# Nanobody substitutions against a DUF2591 domain-containing protein

The target is a DUF2591 domain-containing protein from Pseudomonadota.

Target sequence: MKSVNTRDLVGAALDWAVAMCEGLEPTITEGRRIWIGSKRPFDPSVSWADAGPIIAREAIGIRRHAGSHLWFAMRSADMGNGQTVDWAEHTVSGGKRYGGHSYQVHKRQQRFDGHTALIAAMRCWVGTKLGPTVEVPAVLI

Starting nanobody (numbered sequentially, like the target): DVQLQASGGGSVQAGGSLRLSCVASQNVLSRFYMGWYRQVPGSQRERVALIYQDFTRYAGSVEGRFTISRDNAKNSIYLQMNNLKPEDSAVYYCRAIGDESYWGQGTQVTVSS

This is the structural model for those sequences.
């Protein structure tokens, strides 16, 4: 087992951690793919078929970061737990200012990002259930 | 290697309670995914509960009746089994889930009608 930051989970390591969150019995096959009950692959980090039911059930919100290739995810249950910050309070000396809108600043363990929507969403679920660091089989790292 | 010792099984009437204990030989409970499994003759082992740090998960058939817990100071996990039913009769095993699985010896639970 190796300790890994949840925010760094990708591929089979992320899939394995999601399987544990779901109460499944993951096994690791050749090629480092996750299987459930030796009958089917389970790769929610890249498969909407595997991830979609989790996203829907847990109300995981997914957004693309404007102006970047990053996605981020947060559970709807966590969206009201942030601190409200008014954009109008952000005066930048010599800088430009956007129009006044309120937004919430959330704790690190509530918001997760990734290079794909599924990676962000599945990191969010793992972070919610297992915390900011997780133990995963060493072979998956 | 992790050695696991399960205990606390016995016979009880339906509606009764039992508490199972599993002691690990090493101080590793905080790093391992730990579980309780059960098996009736002729069937495969099924997971009834899982614990990792503060995360817990239960099989649907035992949710609301069973509670898994841990005591890191005693290197132990527990399964509090309430409102027992005849269907809960089985040999119960504890497991430490790592790169390899470590299994405890079984402890028999028998629930009479």
């Amino acid at each position: 087992m190796k300790s890994v930051n949840t925010r760094d989970l990708v591929g089979a390591a992320l899939d394995w951690a999601v399987a544990m969150c779901e109460g499944l019995e993951p096994t690791i096959t050749e090629g480092r793919r996750i299987w459930i009950g030796s009958k089917r692959p389970f790769d929610p980090s890249v498969s909407w078929a595997d991830a979609g039911p989790i996203i829907a059930r847990e109300a995981i919100g997914i957004r693309r970061h404007a102006g970047s290739h990053l996605w981020f995810a947060m559970r709807s249950a966590d969206m009201g737990n942030g601190q409200t910050v008014d954009w109008a309070e952000h005066t930048v000396s010599g800088g430009k200012r956007y129009g006044g809108h309120s937004y919430q600043v959330h704790k690190r363990q509530q918001r997760f990002d990734g290079h794909t929507a599924l990676i962000a969403a599945m990191r969010c679920w793992v972070g919610t259930k297992l915390g900011p660091t997780v133990e995963v089989p060493a072979v998956l790292i | 290697d992790v050695q696991l010792q399960a205990s606390g099984g016995g016979s009880v009437q339906a509606g009764g309670s039992l508490r199972l204990s599993c002691v690990a030989s090493q101080n590793v409970l905080s790093r391992f995914y730990m579980g309780w499994y059960r098996q009736v003759p002729g069937s495969q082992r099924e997971r009834v509960a899982l614990i990792y740090q503060d995360f817990t998960r239960y099989a649907g058939s035992v949710e609301g009746r069973f509670t898994i817990s841990r005591d890191n100071a005693k290197n132990s996990i527990y399964l509090q089994m309430n409102n027992l039913k005849p269907e809960d009769s089985a040999v119960y095993y504890c497991r430490a889930i790592g790169d390899e699985s470590y299994w405890g010896q079984g402890t028999q639970v028998t629930v009479s009608s």

All structures and changes in binding described here were computed, and none was measured.

## L50D/R95D

The first step, L50D/R95D, made predicted binding much weaker. The nanobody's Leu50, in CDR2, had rested against the target's helical Met20, while Arg95 in CDR3 had formed a salt bridge with the target's loop residue Glu25. The variant had no reliable pose. One aspartate would put charge against a hydrophobic side chain and the other would face a like charge, so either could have been responsible.

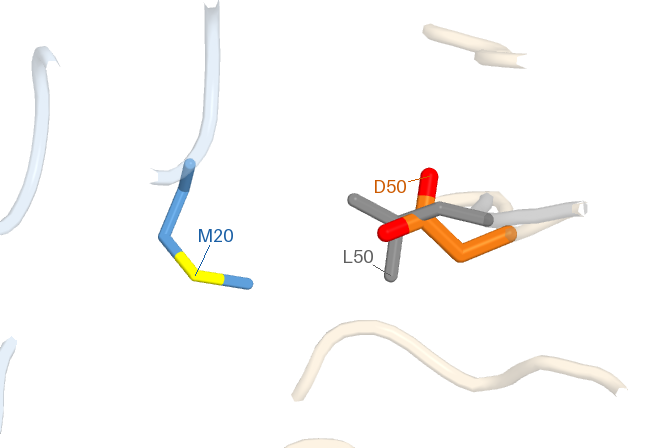
L50D overlaid on the earlier pose near Met20, with the old side chain in gray, the new one in orange and the target in blue. The close-ups each come from a single predicted structure, whose polar contacts are dashed; the text goes by what most predictions agree on, which may be fewer bonds.

## Y52G/F55L

With Y52G/F55L in CDR2, the modelled interaction became far weaker. Tyr52 had lain against the target's Leu130 and Glu135, hydrogen bonding to the latter's backbone, and Phe55 had covered the target's Cys21, Lys129 and Leu130. No placement of the variant could be trusted. Removing both rings probably stripped away too much contact surface, although their separate roles were not tested.

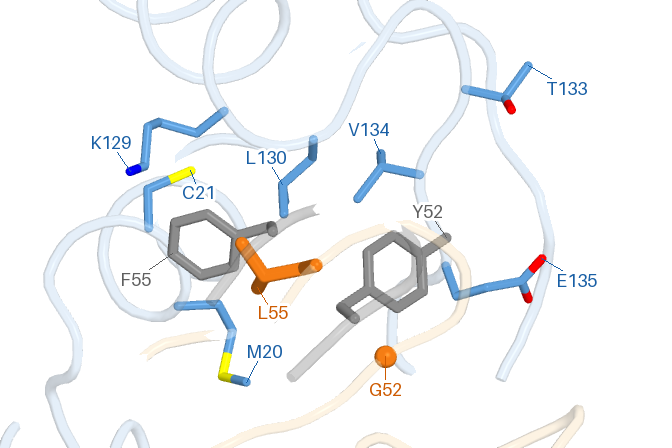
Y52G/F55L beside target residues including Cys21, Lys129, Leu130 and Glu135.

## D99E

D99E, in CDR3, weakened predicted binding. Asp99 had hydrogen bonded to the backbone of the target's Met1 and Ala138. Glutamate gave up those bonds and leaned on the target's Pro137, and the nanobody's Tyr33 also lost its packing against the target's Glu135. The charge was unchanged, so the extra methylene probably carried the carboxylate past its partners.

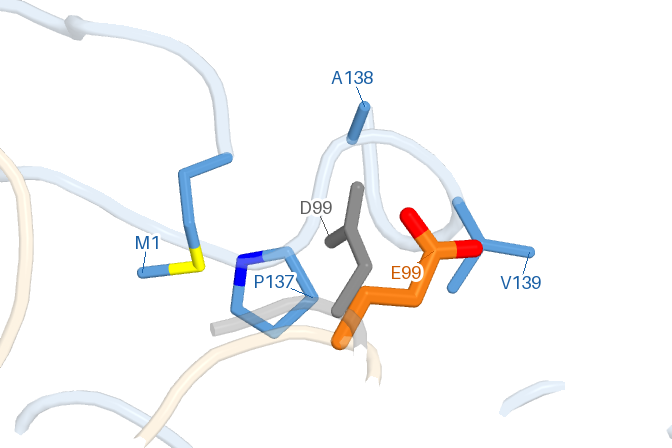
D99E with the target's Met1, Pro137, Ala138 and Val139.

## R57K

R57K strengthened the modelled interaction, and this variant became the best design so far. Arg57 in CDR2 had contacted the target's Glu22 and Gly23, where a helix gives way to a loop, and hydrogen bonded to the Glu22 backbone. Lysine kept the packing and the positive charge but lost the hydrogen bond. These contacts do not explain the gain.

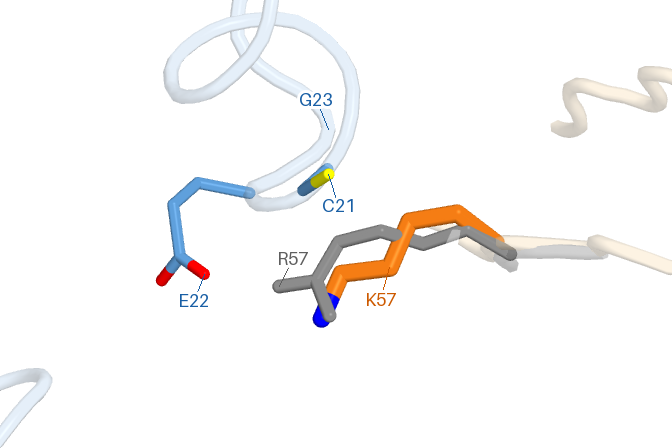
R57K next to the target's Cys21, Glu22 and Gly23.

## Y33R/L50V

Predicted binding fell sharply when Y33R/L50V was added to the Lys57 design. Tyr33 in CDR1 had been nestled among the target's Met1, Trp16, Met20, Leu130 and Glu135, with a hydrogen bond to the Glu135 backbone. The variant could not be placed with confidence. Arginine would bring charge into a largely hydrophobic patch, and valine might fall short of Met20, which Leu50 had reached, but the two effects could not be separated.

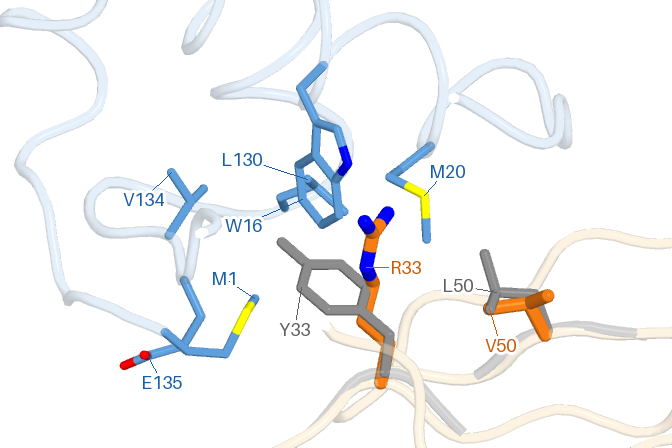
Y33R/L50V superposed on the earlier pose, near target residues including Trp16, Met20, Leu130 and Glu135.

## L50N/D99K

The pair L50N/D99K left the modelled interaction much weaker, with no dependable pose. Asparagine offered the target's Met20 a polar amide in place of leucine's hydrocarbon. Lysine, long and positive, could not accept hydrogen bonds from the target's backbone as Asp99 had at Met1 and Ala138. Both were plausible causes.

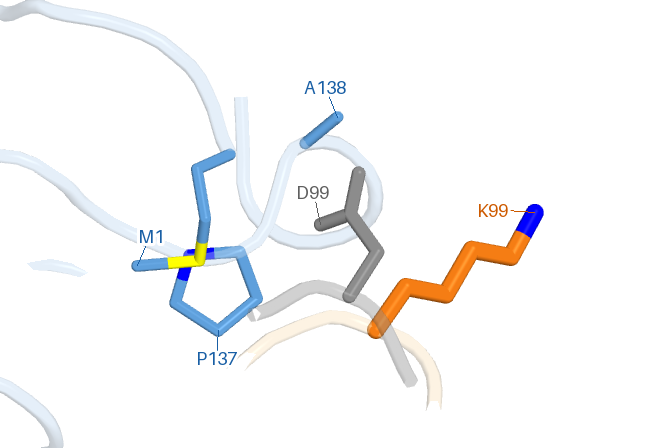
D99K overlaid on the earlier pose, with the target's Met1, Pro137 and Ala138.

## Y33V

Y33V on its own made predicted binding far weaker. The variant's position on the target was uncertain, so no new contacts could be assigned. Valine is hydrophobic, but it is short and branched, and probably could not span the target's Trp16, Met20 and Leu130 as the tyrosine ring had.

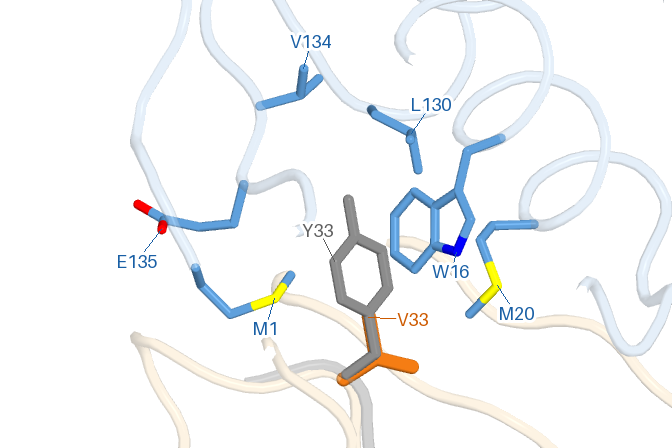
Y33V superposed on the earlier pose, among target residues including Trp16, Met20 and Leu130.

## L50Y

After L50Y, the modelled interaction was much weaker. Tyrosine kept leucine's contact with the target's Met20, added a hydrogen bond to its backbone and reached the target's Gly23, which the nanobody's framework residue Arg47 now touched too. The added contacts do not account for the loss. Possibly the larger, more polar side chain fitted poorly in a space suited to leucine.

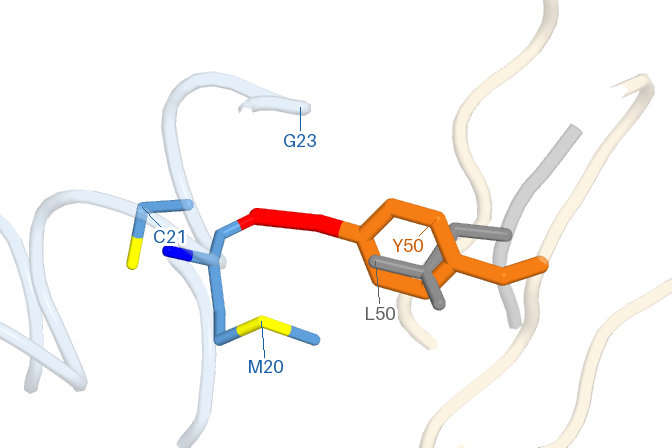
L50Y beside the target's Met20, Cys21 and Gly23.

## I97Y

The CDR3 substitution I97Y weakened predicted binding considerably. Ile97 had only grazed the target's Met1 and Met20. Tyrosine pressed against Met20 and hydrogen bonded to the target's Glu25, while the nanobody's Arg47 again gained contact with the target's Gly23. Here too the contacts give no clear reason. The ring may have crowded Glu25, which was already held by the nanobody's Tyr37, Arg47 and Arg95.

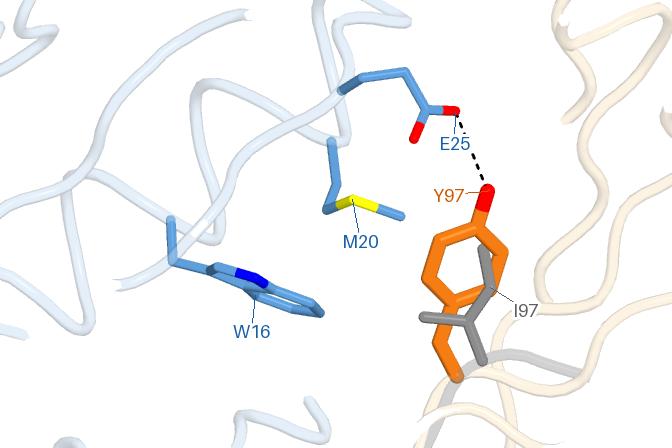
I97Y with the target's Trp16, Met20 and Glu25.

## R31K/Y33F

R31K/Y33F, in CDR1, gave stronger predicted binding, and both substitutions were carried forward alongside Lys57. Lys31, like the arginine before it, merely brushed the target's Glu135. Phe33 stayed against the target's Trp16, Met20 and Leu130, while giving up tyrosine's contacts with Met1 and Glu135, including the hydrogen bond. A purely nonpolar ring may suit this patch better, though neither substitution was tested alone. Set beside Y33V, the result suggested that the ring mattered more than its hydroxyl.

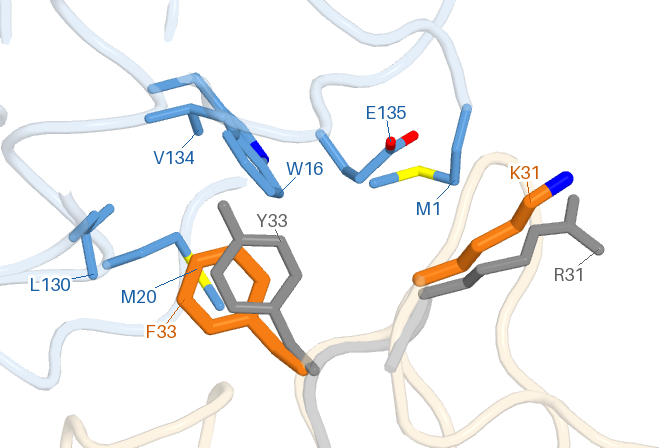
R31K/Y33F near target residues including Trp16, Met20, Leu130 and Glu135.

## L50P/F55Y

The modelled interaction became far weaker with L50P/F55Y, and no convincing pose emerged. Proline removed the leucine that met the target's Met20 and could also have distorted the nanobody's backbone. Tyrosine added a hydroxyl to the ring that had lain over the target's Cys21, Lys129 and Leu130. Proline seemed the more disruptive choice, but this step could not show whether Tyr55 alone would be tolerated.

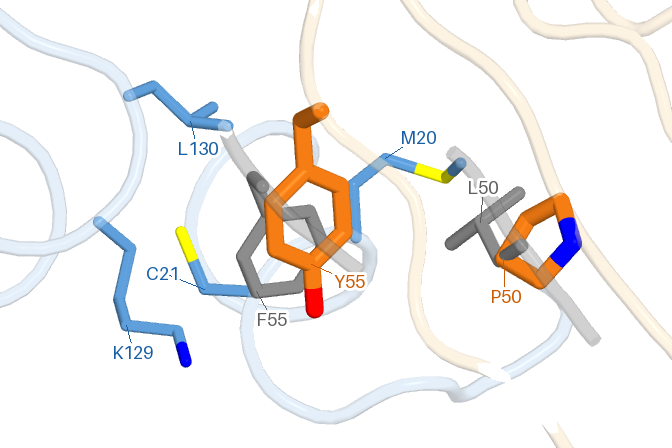
L50P/F55Y with the target's Met20, Cys21, Lys129 and Leu130.

## K57R/D99I

For K57R/D99I, predicted binding was weaker than for the best design so far. Lys57 had been touching only the target's Gly23, whereas the restored arginine also lay against Glu22 and hydrogen bonded to the backbone of Cys21 and Glu22. Ile99 traded aspartate's backbone hydrogen bonds for nonpolar contact with the target's Ile28, Pro137 and Val139. Both substitutions may have cost something, since arginine had already fared worse than lysine, and D99E had lost the same bonds.

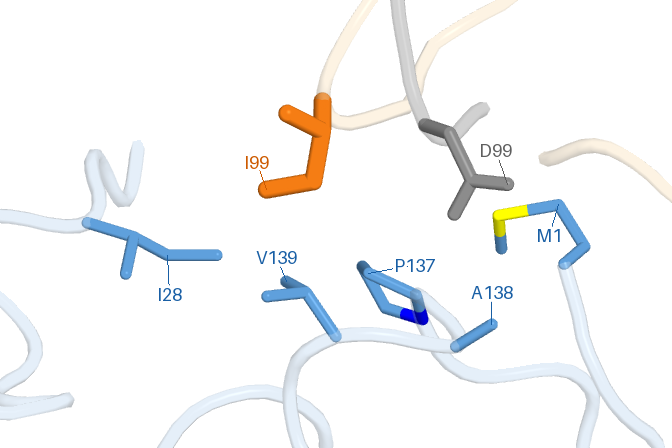
D99I among the target's Met1, Ile28, Pro137, Ala138 and Val139.

## F32H/Q53R

F32H/Q53R made the modelled interaction stronger and joined Lys31, Phe33 and Lys57 in the best design so far. In CDR1, His32 settled against the target's Met1, which phenylalanine had scarcely reached. In CDR2, Gln53 had only skimmed the target's Leu130, but arginine hydrogen bonded to the backbone of Leu130 and to both backbone and side chain of the strand residue Thr133. Arginine's reach and hydrogen-bond donors offered an attractive explanation, although His32 may have contributed as well.

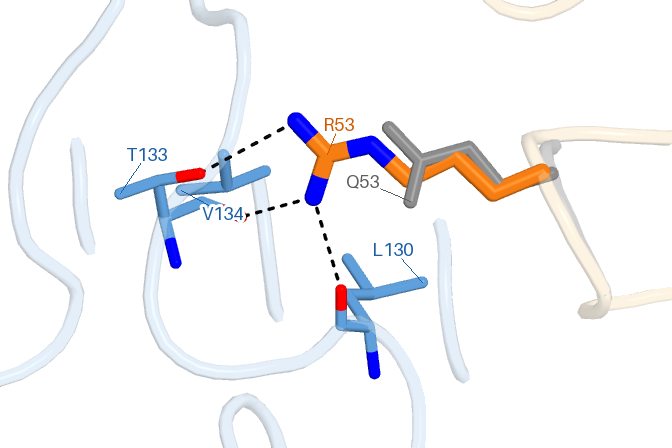
Q53R beside the target's Leu130, Thr133 and Val134.

## F33E

F33E made predicted binding much weaker and left the pose unresolved. Phe33 had by then been in contact with the target's Trp16, Met20, Leu130 and Val134. Burying a carboxylate among these nonpolar side chains would be costly, and the target's nearby Glu135 might have repelled it.

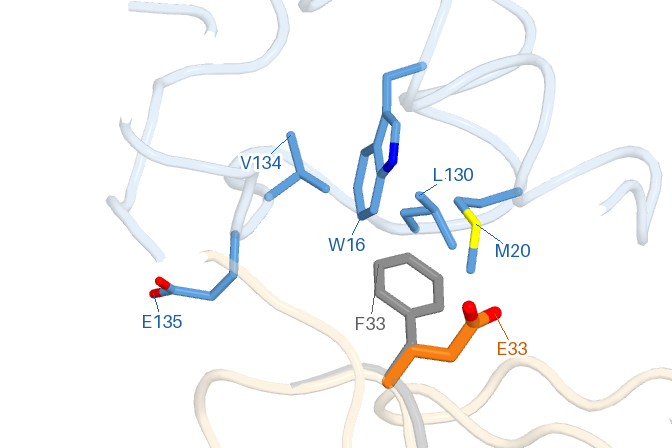
F33E overlaid on the earlier pose, with the target's Trp16, Met20, Leu130, Val134 and Glu135.

## F33Q

With F33Q, the modelled interaction was also far weaker, and the pose again unreliable. Glutamine resembles glutamate in shape but is neutral, so charge alone was unlikely to explain the previous result. Together with Y33V, this pointed to the need for a broad, nonpolar ring against the target's Trp16, Met20 and Leu130.

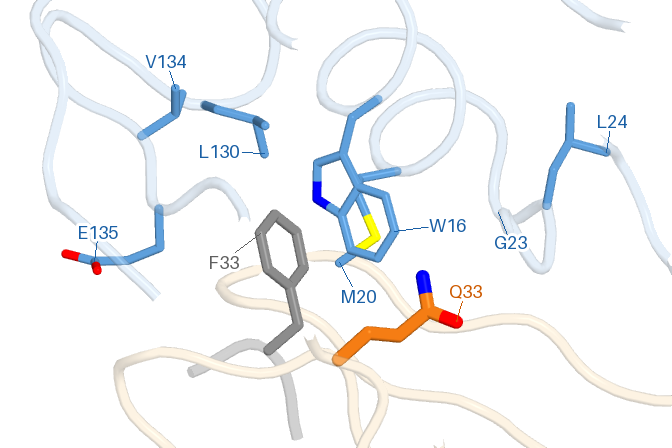
F33Q near target residues including Trp16, Met20, Leu130 and Val134.

## The final design and what the target wants

The best design overall carried R31K/F32H/Y33F/Q53R/R57K. Its predicted binding was much stronger than that of the starting nanobody, and its interface was modelled with confidence.

Final sequence: DVQLQASGGGSVQAGGSLRLSCVASQNVLSKHFMGWYRQVPGSQRERVALIYRDFTKYAGSVEGRFTISRDNAKNSIYLQMNNLKPEDSAVYYCRAIGDESYWGQGTQVTVSS

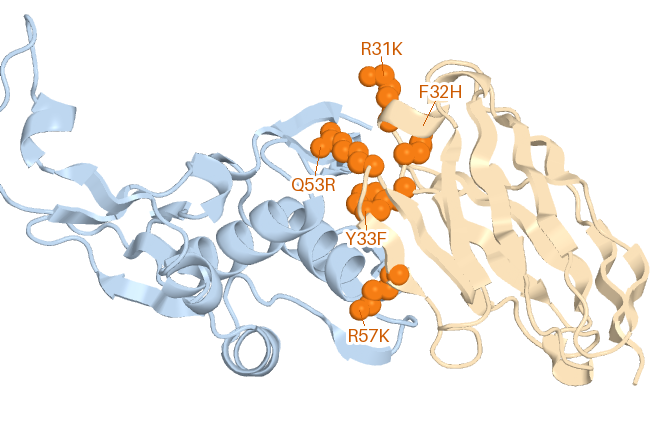
The final complex, with the target in pale blue, the nanobody in pale orange and the side chains that differ from the start as orange spheres.

The predictions favor a hydrophobic core of nanobody residues over the target's Trp16, Met20 and Leu130. Position 33 needs an aromatic ring, with phenylalanine in the best design, and position 50 is best left as leucine. Tyr52 and Phe55 extend this surface and are worth keeping, although they were only changed in pairs of substitutions.

Around the core, the predictions favor well-placed polar groups. The nanobody's Tyr37, Arg47 and Arg95 hold the target's Glu25, and a short aspartate at 99 meets the backbone of the target's Met1 and Ala138. Lysine is preferred to arginine at 57. Arg53, reaching the target's Leu130 and Thr133, was favored in combination with His32 against its Met1.

On this evidence, a designer should avoid small or charged side chains and polar amides at 33, tyrosine at 50 or 97, a longer acid at 99, and probably any acid facing the target's Glu25. Extra contacts alone were a poor guide, since several variants gained them while predicted binding weakened.